Scientist: The target is a type II toxin-antitoxin system RelE/ParE family toxin from Longimicrobium sp.

Target sequence: MAHRLIWSTRATADLQRIAQYIKRDSAATAEIVLTKVTGLVRRLQRFPLSGRIVPEWEQVAYREIIVYDYRIIYKVGLDTASIITIMHARRRFPKRPPRVRFPS

Starting minibinder: QEIKFIDPDAILSLLKGYKKAKSRVFKRIVRSRGASSKRELRRARKEASSIALSIFLIRLKILIKIVEALR

Predicted complex (target, then binder):
Amino acid sequence: MAHRLIWSTRATADLQRIAQYIKRDSAATAEIVLTKVTGLVRRLQRFPLSGRIVPEWEQVAYREIIVYDYRIIYKVGLDTASIITIMHARRRFPKRPPRVRFPS
Amino acid sequence: QEIKFIDPDAILSLLKGYKKAKSRVFKRIVRSRGASSKRELRRARKEASSIALSIFLIRLKILIKIVEALR
């Protein structure tokens, strides 16, 4: 049974900023990144546990997948996979998860 | 203080629109400039991608703002 995929406004804004940044150098590269990120994230509907548990946090519900130089952080609920944020892999990880509003 | 959520179908719809816009803009550039050589067609594709991507990123920003304004 597939999980429902949802994108936080924060993660969507992160994707927009990343694509805008890459576009300054190459629109083709930005398109490749957008396509790869959205494609891999869509697979979380069938494989929500495929990402690695975020090692910086104790909560096992938070997981990550790595795409190029970016960490895609998501939360696994009972029937949802929620994309929380996208950050550069070299950035210092926040000490606690961002606050999110989950649809109910 | 709550982070709101966007339906992935909305994001996918914008991506489909991006692909259509890229094709439409490319055809317009080729016709407008009479592009026919391999170099001219490659340049037209690069410009079309840049224009279509700008439109997509603006629409994505608008979608974020609309969802954030909902209560």
């Amino acid at each position: 049974m597939a999980h429902r995929l949802i994108w936080s406004t924060r993660a969507t804004a992160d994707l927009q900023r990343i694509a805008q940044y890459i576009k300054r150098d190459s629109a083709a590269t930005a398109e490749i990144v957008l396509t790869k990120v959205t494609g891999l994230v869509r697979r979380l509907q069938r494989f929500p546990l495929s990402g690695r548990i975020v090692p910086e946090w104790e909560q096992v519900a938070y997981r990550e997948i790595i795409v190029y130089d970016y960490r895609i952080i998501y939360k696994v609920g009972l029937d949802t996979a929620s994309i929380i944020t996208i950050m550069h892999a070299r950035r210092r990880f926040p000490k606690r998860p961002p606050r999110v509003r989950f649809p109910s | 203080q709550e982070i709101k959520f966007i339906d992935p179908d909305a994001i996918l719809s914008l991506l489909k629109g991006y692909k259509k816009a890229k094709s439409r803009v490319f055809k317009r550039i080729v016709r407008s400039r009479g592009a026919s050589s391999k170099r001219e067609l490659r340049r037209a594709r690069k410009e079309a991608s840049s224009i279509a991507l700008s439109i997509f990123l603006i629409r994505l920003k608008i979608l974020i703002k609309i969802v954030e304004a909902l209560r």

Colleague: Every structure and binding effect we discuss is inferred by computation, not observed.

Scientist: The first step is S49I, in the binder's second helix, where serine only grazes the target's A27. True or false: it would cost some binding.

Colleague: False; it is predicted to gain binding. Isoleucine rests against the target's A27 and E31, while the binder's L53 shifts from A27 to A30. The larger nonpolar side chain probably covers helix surface that serine leaves open. This variant becomes the parent sequence.

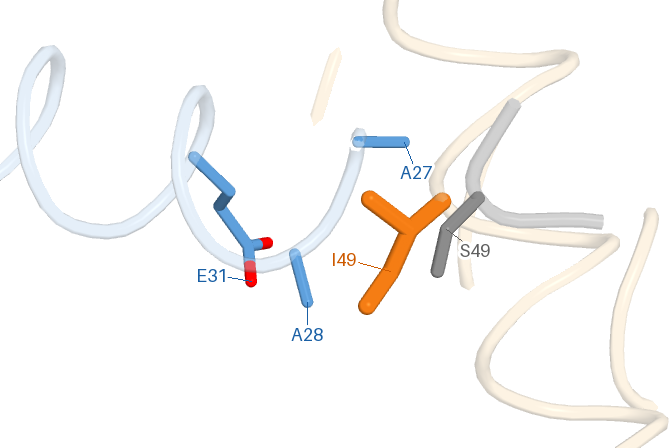
S49I near the target's A27, A28 and E31, with the old side chain gray, the new one orange and target residues blue. The close-ups each come from a single predicted structure, whose polar contacts are dashed; the text counts only contacts that most of the models share.

Scientist: L57, in the same helix, lies against the target's Q16, A19 and Q20, with a backbone hydrogen bond involving Q16. What does L57S do to binding?

Colleague: It weakens predicted binding. Serine hydrogen bonds to Q16 but gives up the packing, which suggests that leucine's fit matters more than a polar contact. We keep leucine.

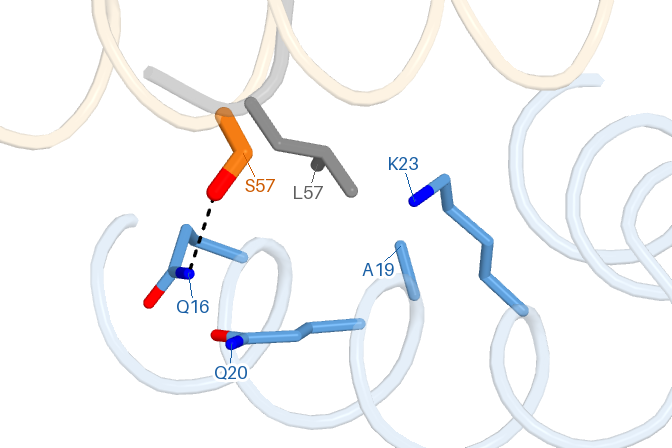
L57S with the target's Q16, A19, Q20 and K23.

Scientist: P8, at the start of the binder's first helix, touches the target's L5 and I6. Would P8Q disrupt binding?

Colleague: No, it enhances binding in the prediction. Glutamine stays against the target's L5, forms a backbone-to-backbone hydrogen bond with it, and also hydrogen bonds to W7. The binder's D7 gains a salt bridge to the target's R4, though its E2 loses one to R101. Proline has no backbone NH to donate, so replacing it plausibly extends the pairing with the target's strand. The parent sequence now carries S49I and P8Q.

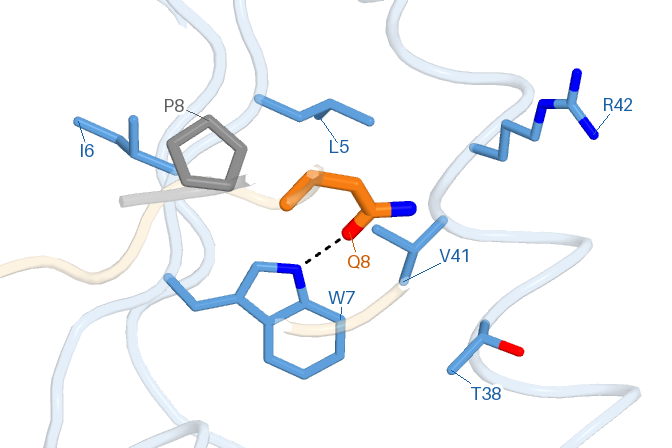
P8Q with the target's L5, I6, W7, T38, V41 and R42.

Scientist: The binder's I6, in its short strand, pairs through its backbone with the target's W7 and contacts T9 and T12. Does the I6M variant still hold on as well?

Colleague: Yes, just as well, by prediction. Methionine keeps the backbone bond and the T12 contact but loses T9. Another nonpolar side chain seems to suffice. A tie leaves the parent sequence unchanged.

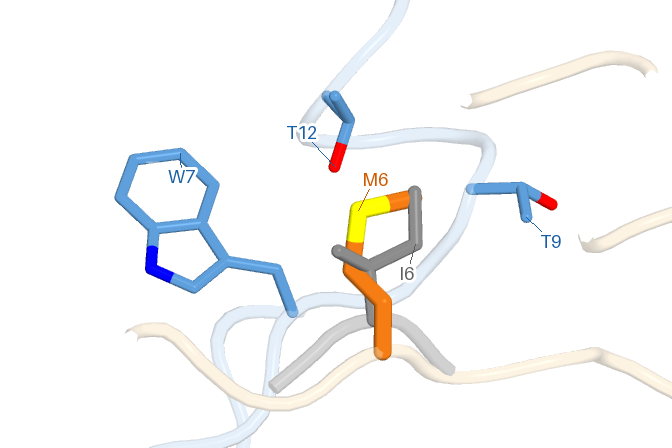
I6M with the target's W7, T9 and T12.

Scientist: The binder's Q8 now hydrogen bonds to the target's L5 and W7. Does Q8H enhance binding?

Colleague: No, computed binding is unaltered. Histidine preserves those bonds and adds packing against the target's W7 and T38, without evident benefit. That fits the idea that the backbone NH, which both residues offer, is what counts. Glutamine stays.

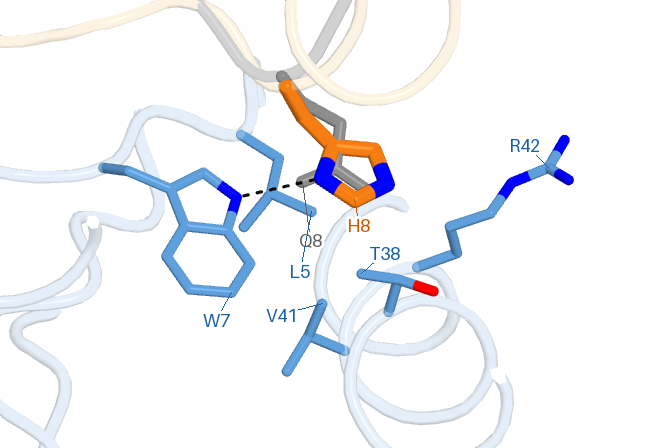
Q8H with the target's L5, W7, T38, V41 and R42.

Scientist: Back to the binder's L57, nestled against the target's Q16, A19 and Q20. If we introduced L57Y, should we expect improvement?

Colleague: No, expect a decline. Tyrosine keeps those contacts, reaches the target's K23 and hydrogen bonds to the backbone of A19, while the binder's L53 loses touch with A30. The contacts don't readily explain the decline. With both smaller serine and larger tyrosine faring worse, the site may need leucine's size and shape, so we keep it.

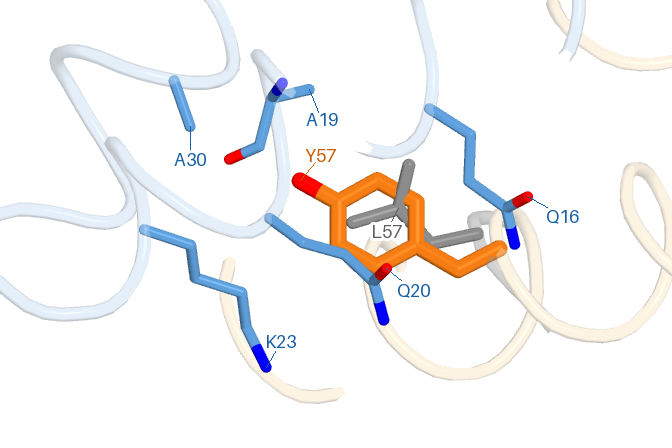
L57Y with the target's Q16, A19, Q20, K23 and A30.

Scientist: S54, in the binder's second helix, hydrogen bonds to the target's K23. True or false: S54T would cost some binding.

Colleague: False; predicted binding is retained. Threonine also has a hydroxyl and makes the same bond, and its extra methyl seems to make no difference. Serine remains.

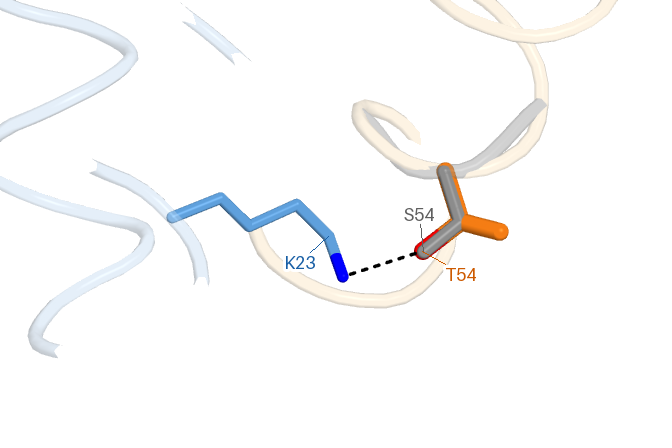
S54T beside the target's K23.

Scientist: The binder's I49 sits against the target's A27 and E31. What does I49Y do to binding?

Colleague: Nothing notable; modelled binding holds steady. Tyrosine keeps A27 and trades E31 for A28. Nearby, the binder's L12 replaces L15 against the target's T38. Position 49 apparently benefits from more bulk than serine offers, without demanding one shape. Isoleucine stays.

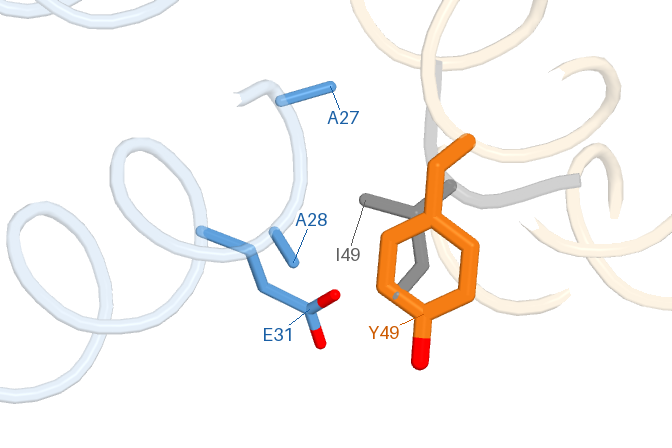
I49Y with the target's A27, A28 and E31.

Scientist: L60, further along that binder helix, contacts the target's T12 and Q16. Would L60T disrupt binding?

Colleague: No, binding looks undisturbed in the model. The shorter threonine still meets Q16 but no longer reaches T12. That loss may be cheap because the binder's I6 and I64 also cover T12. The mutation is not carried forward.

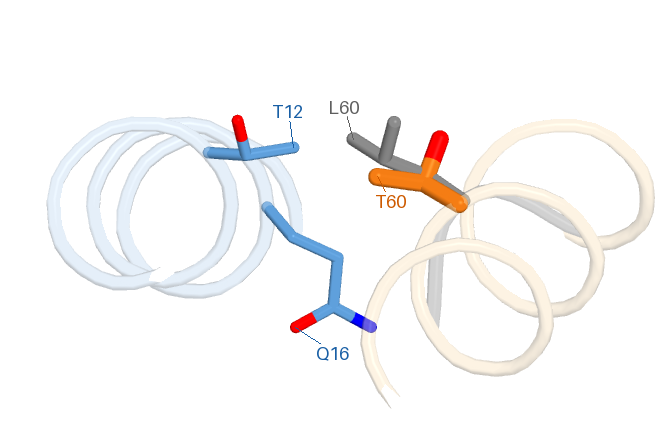
L60T with the target's T12 and Q16.

Scientist: E68, near the end of the binder's second helix, leans on the target's T9 and hydrogen bonds to it. Does the E68K variant hold on as well?

Colleague: Yes, it is expected to do just as well. Lysine still touches T9 but loses the hydrogen bond. Since T9 is uncharged, reversing the charge breaks no salt bridge there. We stay with glutamate.

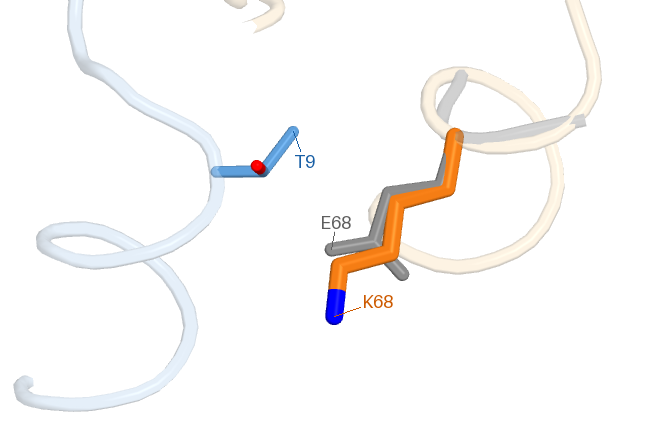
E68K beside the target's T9.

Scientist: Does E68S, replacing that same glutamate against the target's T9, enhance binding?

Colleague: No, predicted binding is unaltered. Serine hardly reaches T9. Taken with lysine, this suggests that neither charge nor length matters much at position 68. The parent sequence stands.

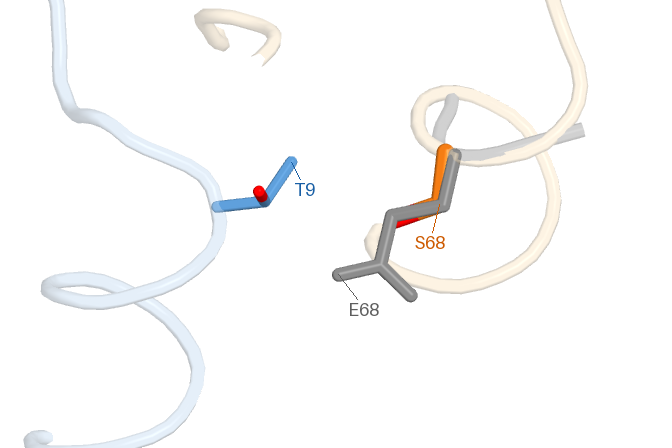
E68S beside the target's T9.

Scientist: K22, in the binder's first helix, forms a salt bridge with the target's E31. If we introduced K22N, should we expect improvement?

Colleague: No, expect no meaningful change. Neutral, shorter asparagine loses the bridge and only brushes E31. Salt bridges exposed to water often contribute little, which may be the case here. Lysine is kept.

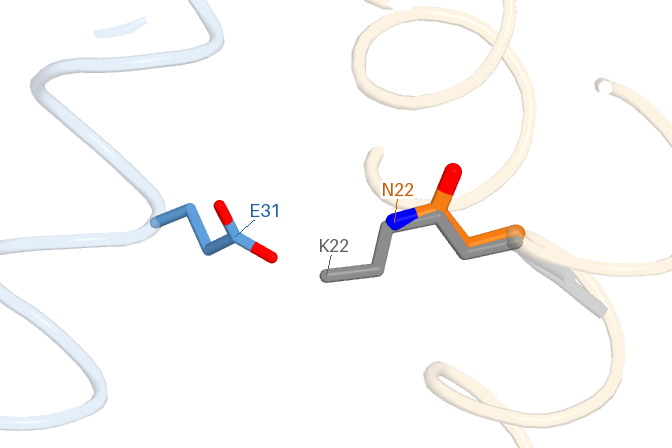
K22N beside the target's E31.

Scientist: I64, in the binder's second helix, rests on the target's T12 and A13. True or false: I64L would cost some binding.

Colleague: False; computed binding is retained. Leucine keeps both contacts and adds the target's T9, while the binder's E68 loses its hydrogen bond to T9. Either nonpolar shape seems to suit these small residues, and isoleucine remains.

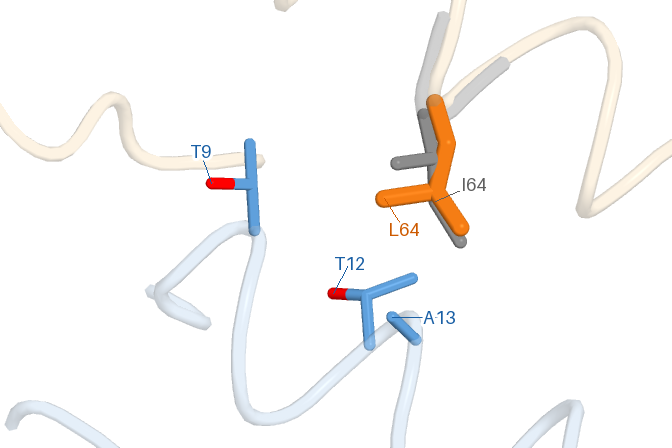
I64L with the target's T9, T12 and A13.

Scientist: Return to the binder's I6, paired with the target's W7 and touching T9 and T12. What does I6K do to binding?

Colleague: It greatly weakens predicted binding. Lysine makes no stable contact with the target. The binder's K4 also loses its backbone bond to T9, and its F5 comes away from the target's I6 and W7. Methionine is tolerated here, so length is an unlikely culprit. More probably, a charge is unwelcome in this packed spot and unsettles the strand pairing. We keep isoleucine.

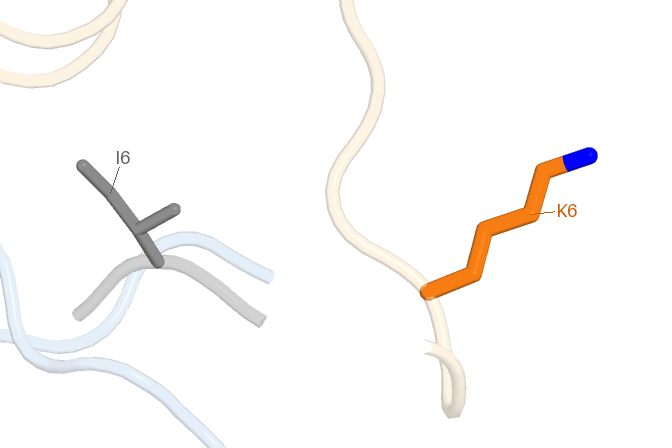
I6K, with the old binder overlaid on the new pose and no target residue close enough to draw.

Scientist: Would I6L, replacing that same isoleucine beside the target's W7, T9 and T12, disrupt binding?

Colleague: No, modelled binding looks undisturbed. Leucine preserves the backbone bond and lies against W7 and T12, though not T9. As with methionine, nonpolar character appears to matter more than exact branching. The parent sequence is unchanged.

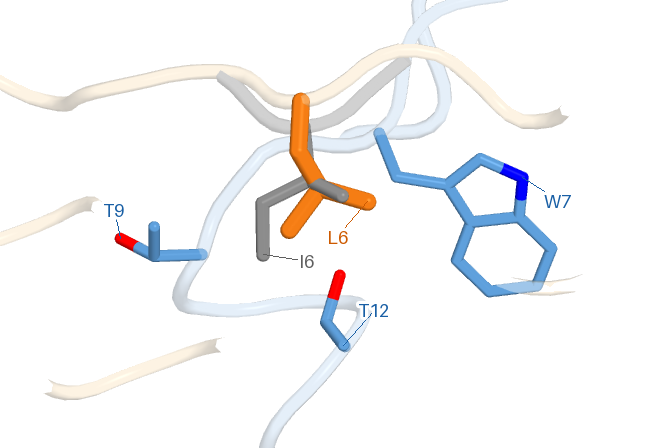
I6L with the target's W7, T9 and T12.

Scientist: K61, in the binder's second helix, only skims the target's Q16. Does the K61Q variant hold on as well?

Colleague: Yes, just as well in the prediction. Glutamine is equally distant in its contact with Q16, so this position probably contributes little with or without a charge. Lysine stays.

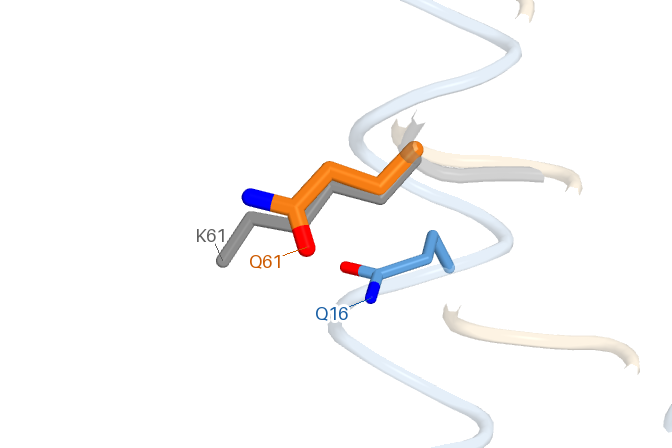
K61Q beside the target's Q16.

Scientist: D7, in the binder's strand, makes a salt bridge with the target's R4. Does D7E enhance binding?

Colleague: No, expected binding is unaltered. Glutamate forms the same bridge, with the flexible arginine presumably accommodating its extra length. Both residues are acidic, so this step doesn't show whether the charge is needed. We retain aspartate.

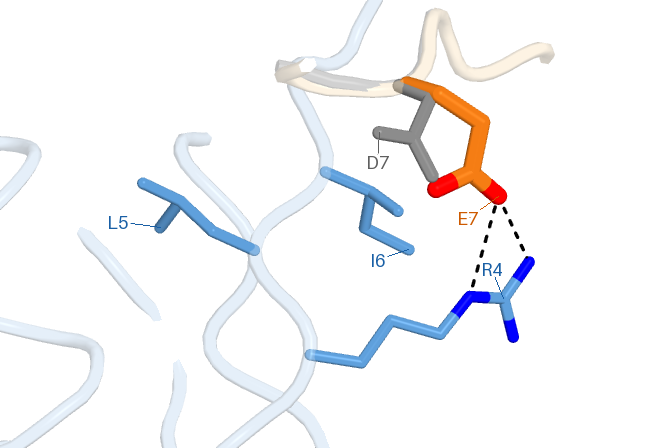
D7E with the target's R4, L5 and I6.

Scientist: F56, in the binder's second helix, sits against the target's L34. If we introduced F56L, should we expect improvement?

Colleague: No, expect no meaningful change. Leucine still meets L34, although the binder's L60 loses contact with T12. This nonpolar contact apparently doesn't require an aromatic ring. Phenylalanine remains.

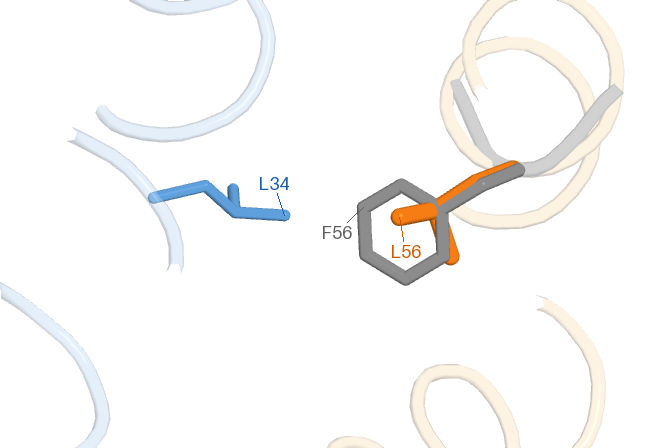
F56L beside the target's L34.

Scientist: Y18, in the binder's first helix, lies along the target's E31 and hydrogen bonds to it. True or false: Y18L would cost some binding.

Colleague: False; binding is predicted to be retained. Leucine keeps the packing without the hydrogen bond, and the binder's L12 takes over from L15 at the target's T38. The hydroxyl seems dispensable, but with no gain, tyrosine stays.

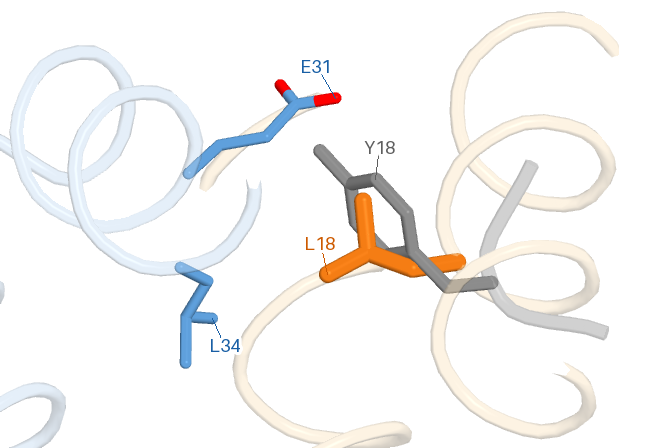
Y18L with the target's E31 and L34.

Scientist: Which design comes out best overall?

Colleague: The one carrying S49I and P8Q. It is predicted to bind better than the starting design, with a confidently modelled interface.

Final sequence: QEIKFIDQDAILSLLKGYKKAKSRVFKRIVRSRGASSKRELRRARKEAISIALSIFLIRLKILIKIVEALR

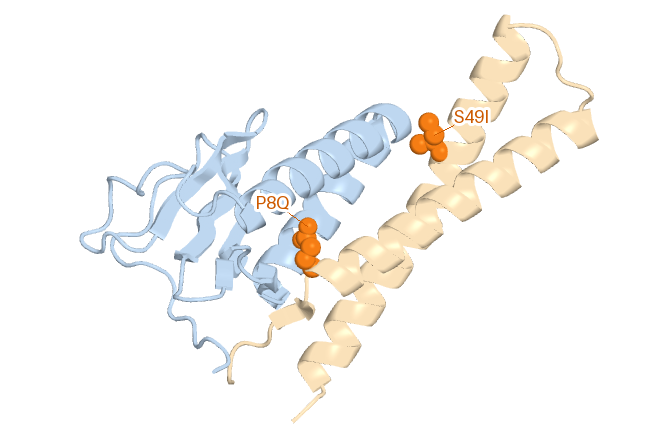
The whole final complex, with the target pale blue, the binder pale orange and side chains that differ from the start as orange spheres.

Scientist: So what does this target want from a binder?

Colleague: The predictions favor backbone pairing with the target's L5, W7 and T9, made by binder residues 8, 6 and 4. Position 6 does well with nonpolar isoleucine, leucine or methionine, and position 8 with a residue offering a backbone NH, such as glutamine or histidine.

Along the target's helices, they favor leucine at binder position 57, against Q16, A19 and Q20, and a bulky residue such as isoleucine or tyrosine at 49, over A27. Binder positions 56, 60 and 64 add packing and accept the substitutions tried. The polar contacts from 18, 22 and 68 each look dispensable, though they are never all removed together.

Above all, the predictions argue against lysine at binder position 6. They also disfavor serine or tyrosine at 57, proline at 8 and serine at 49.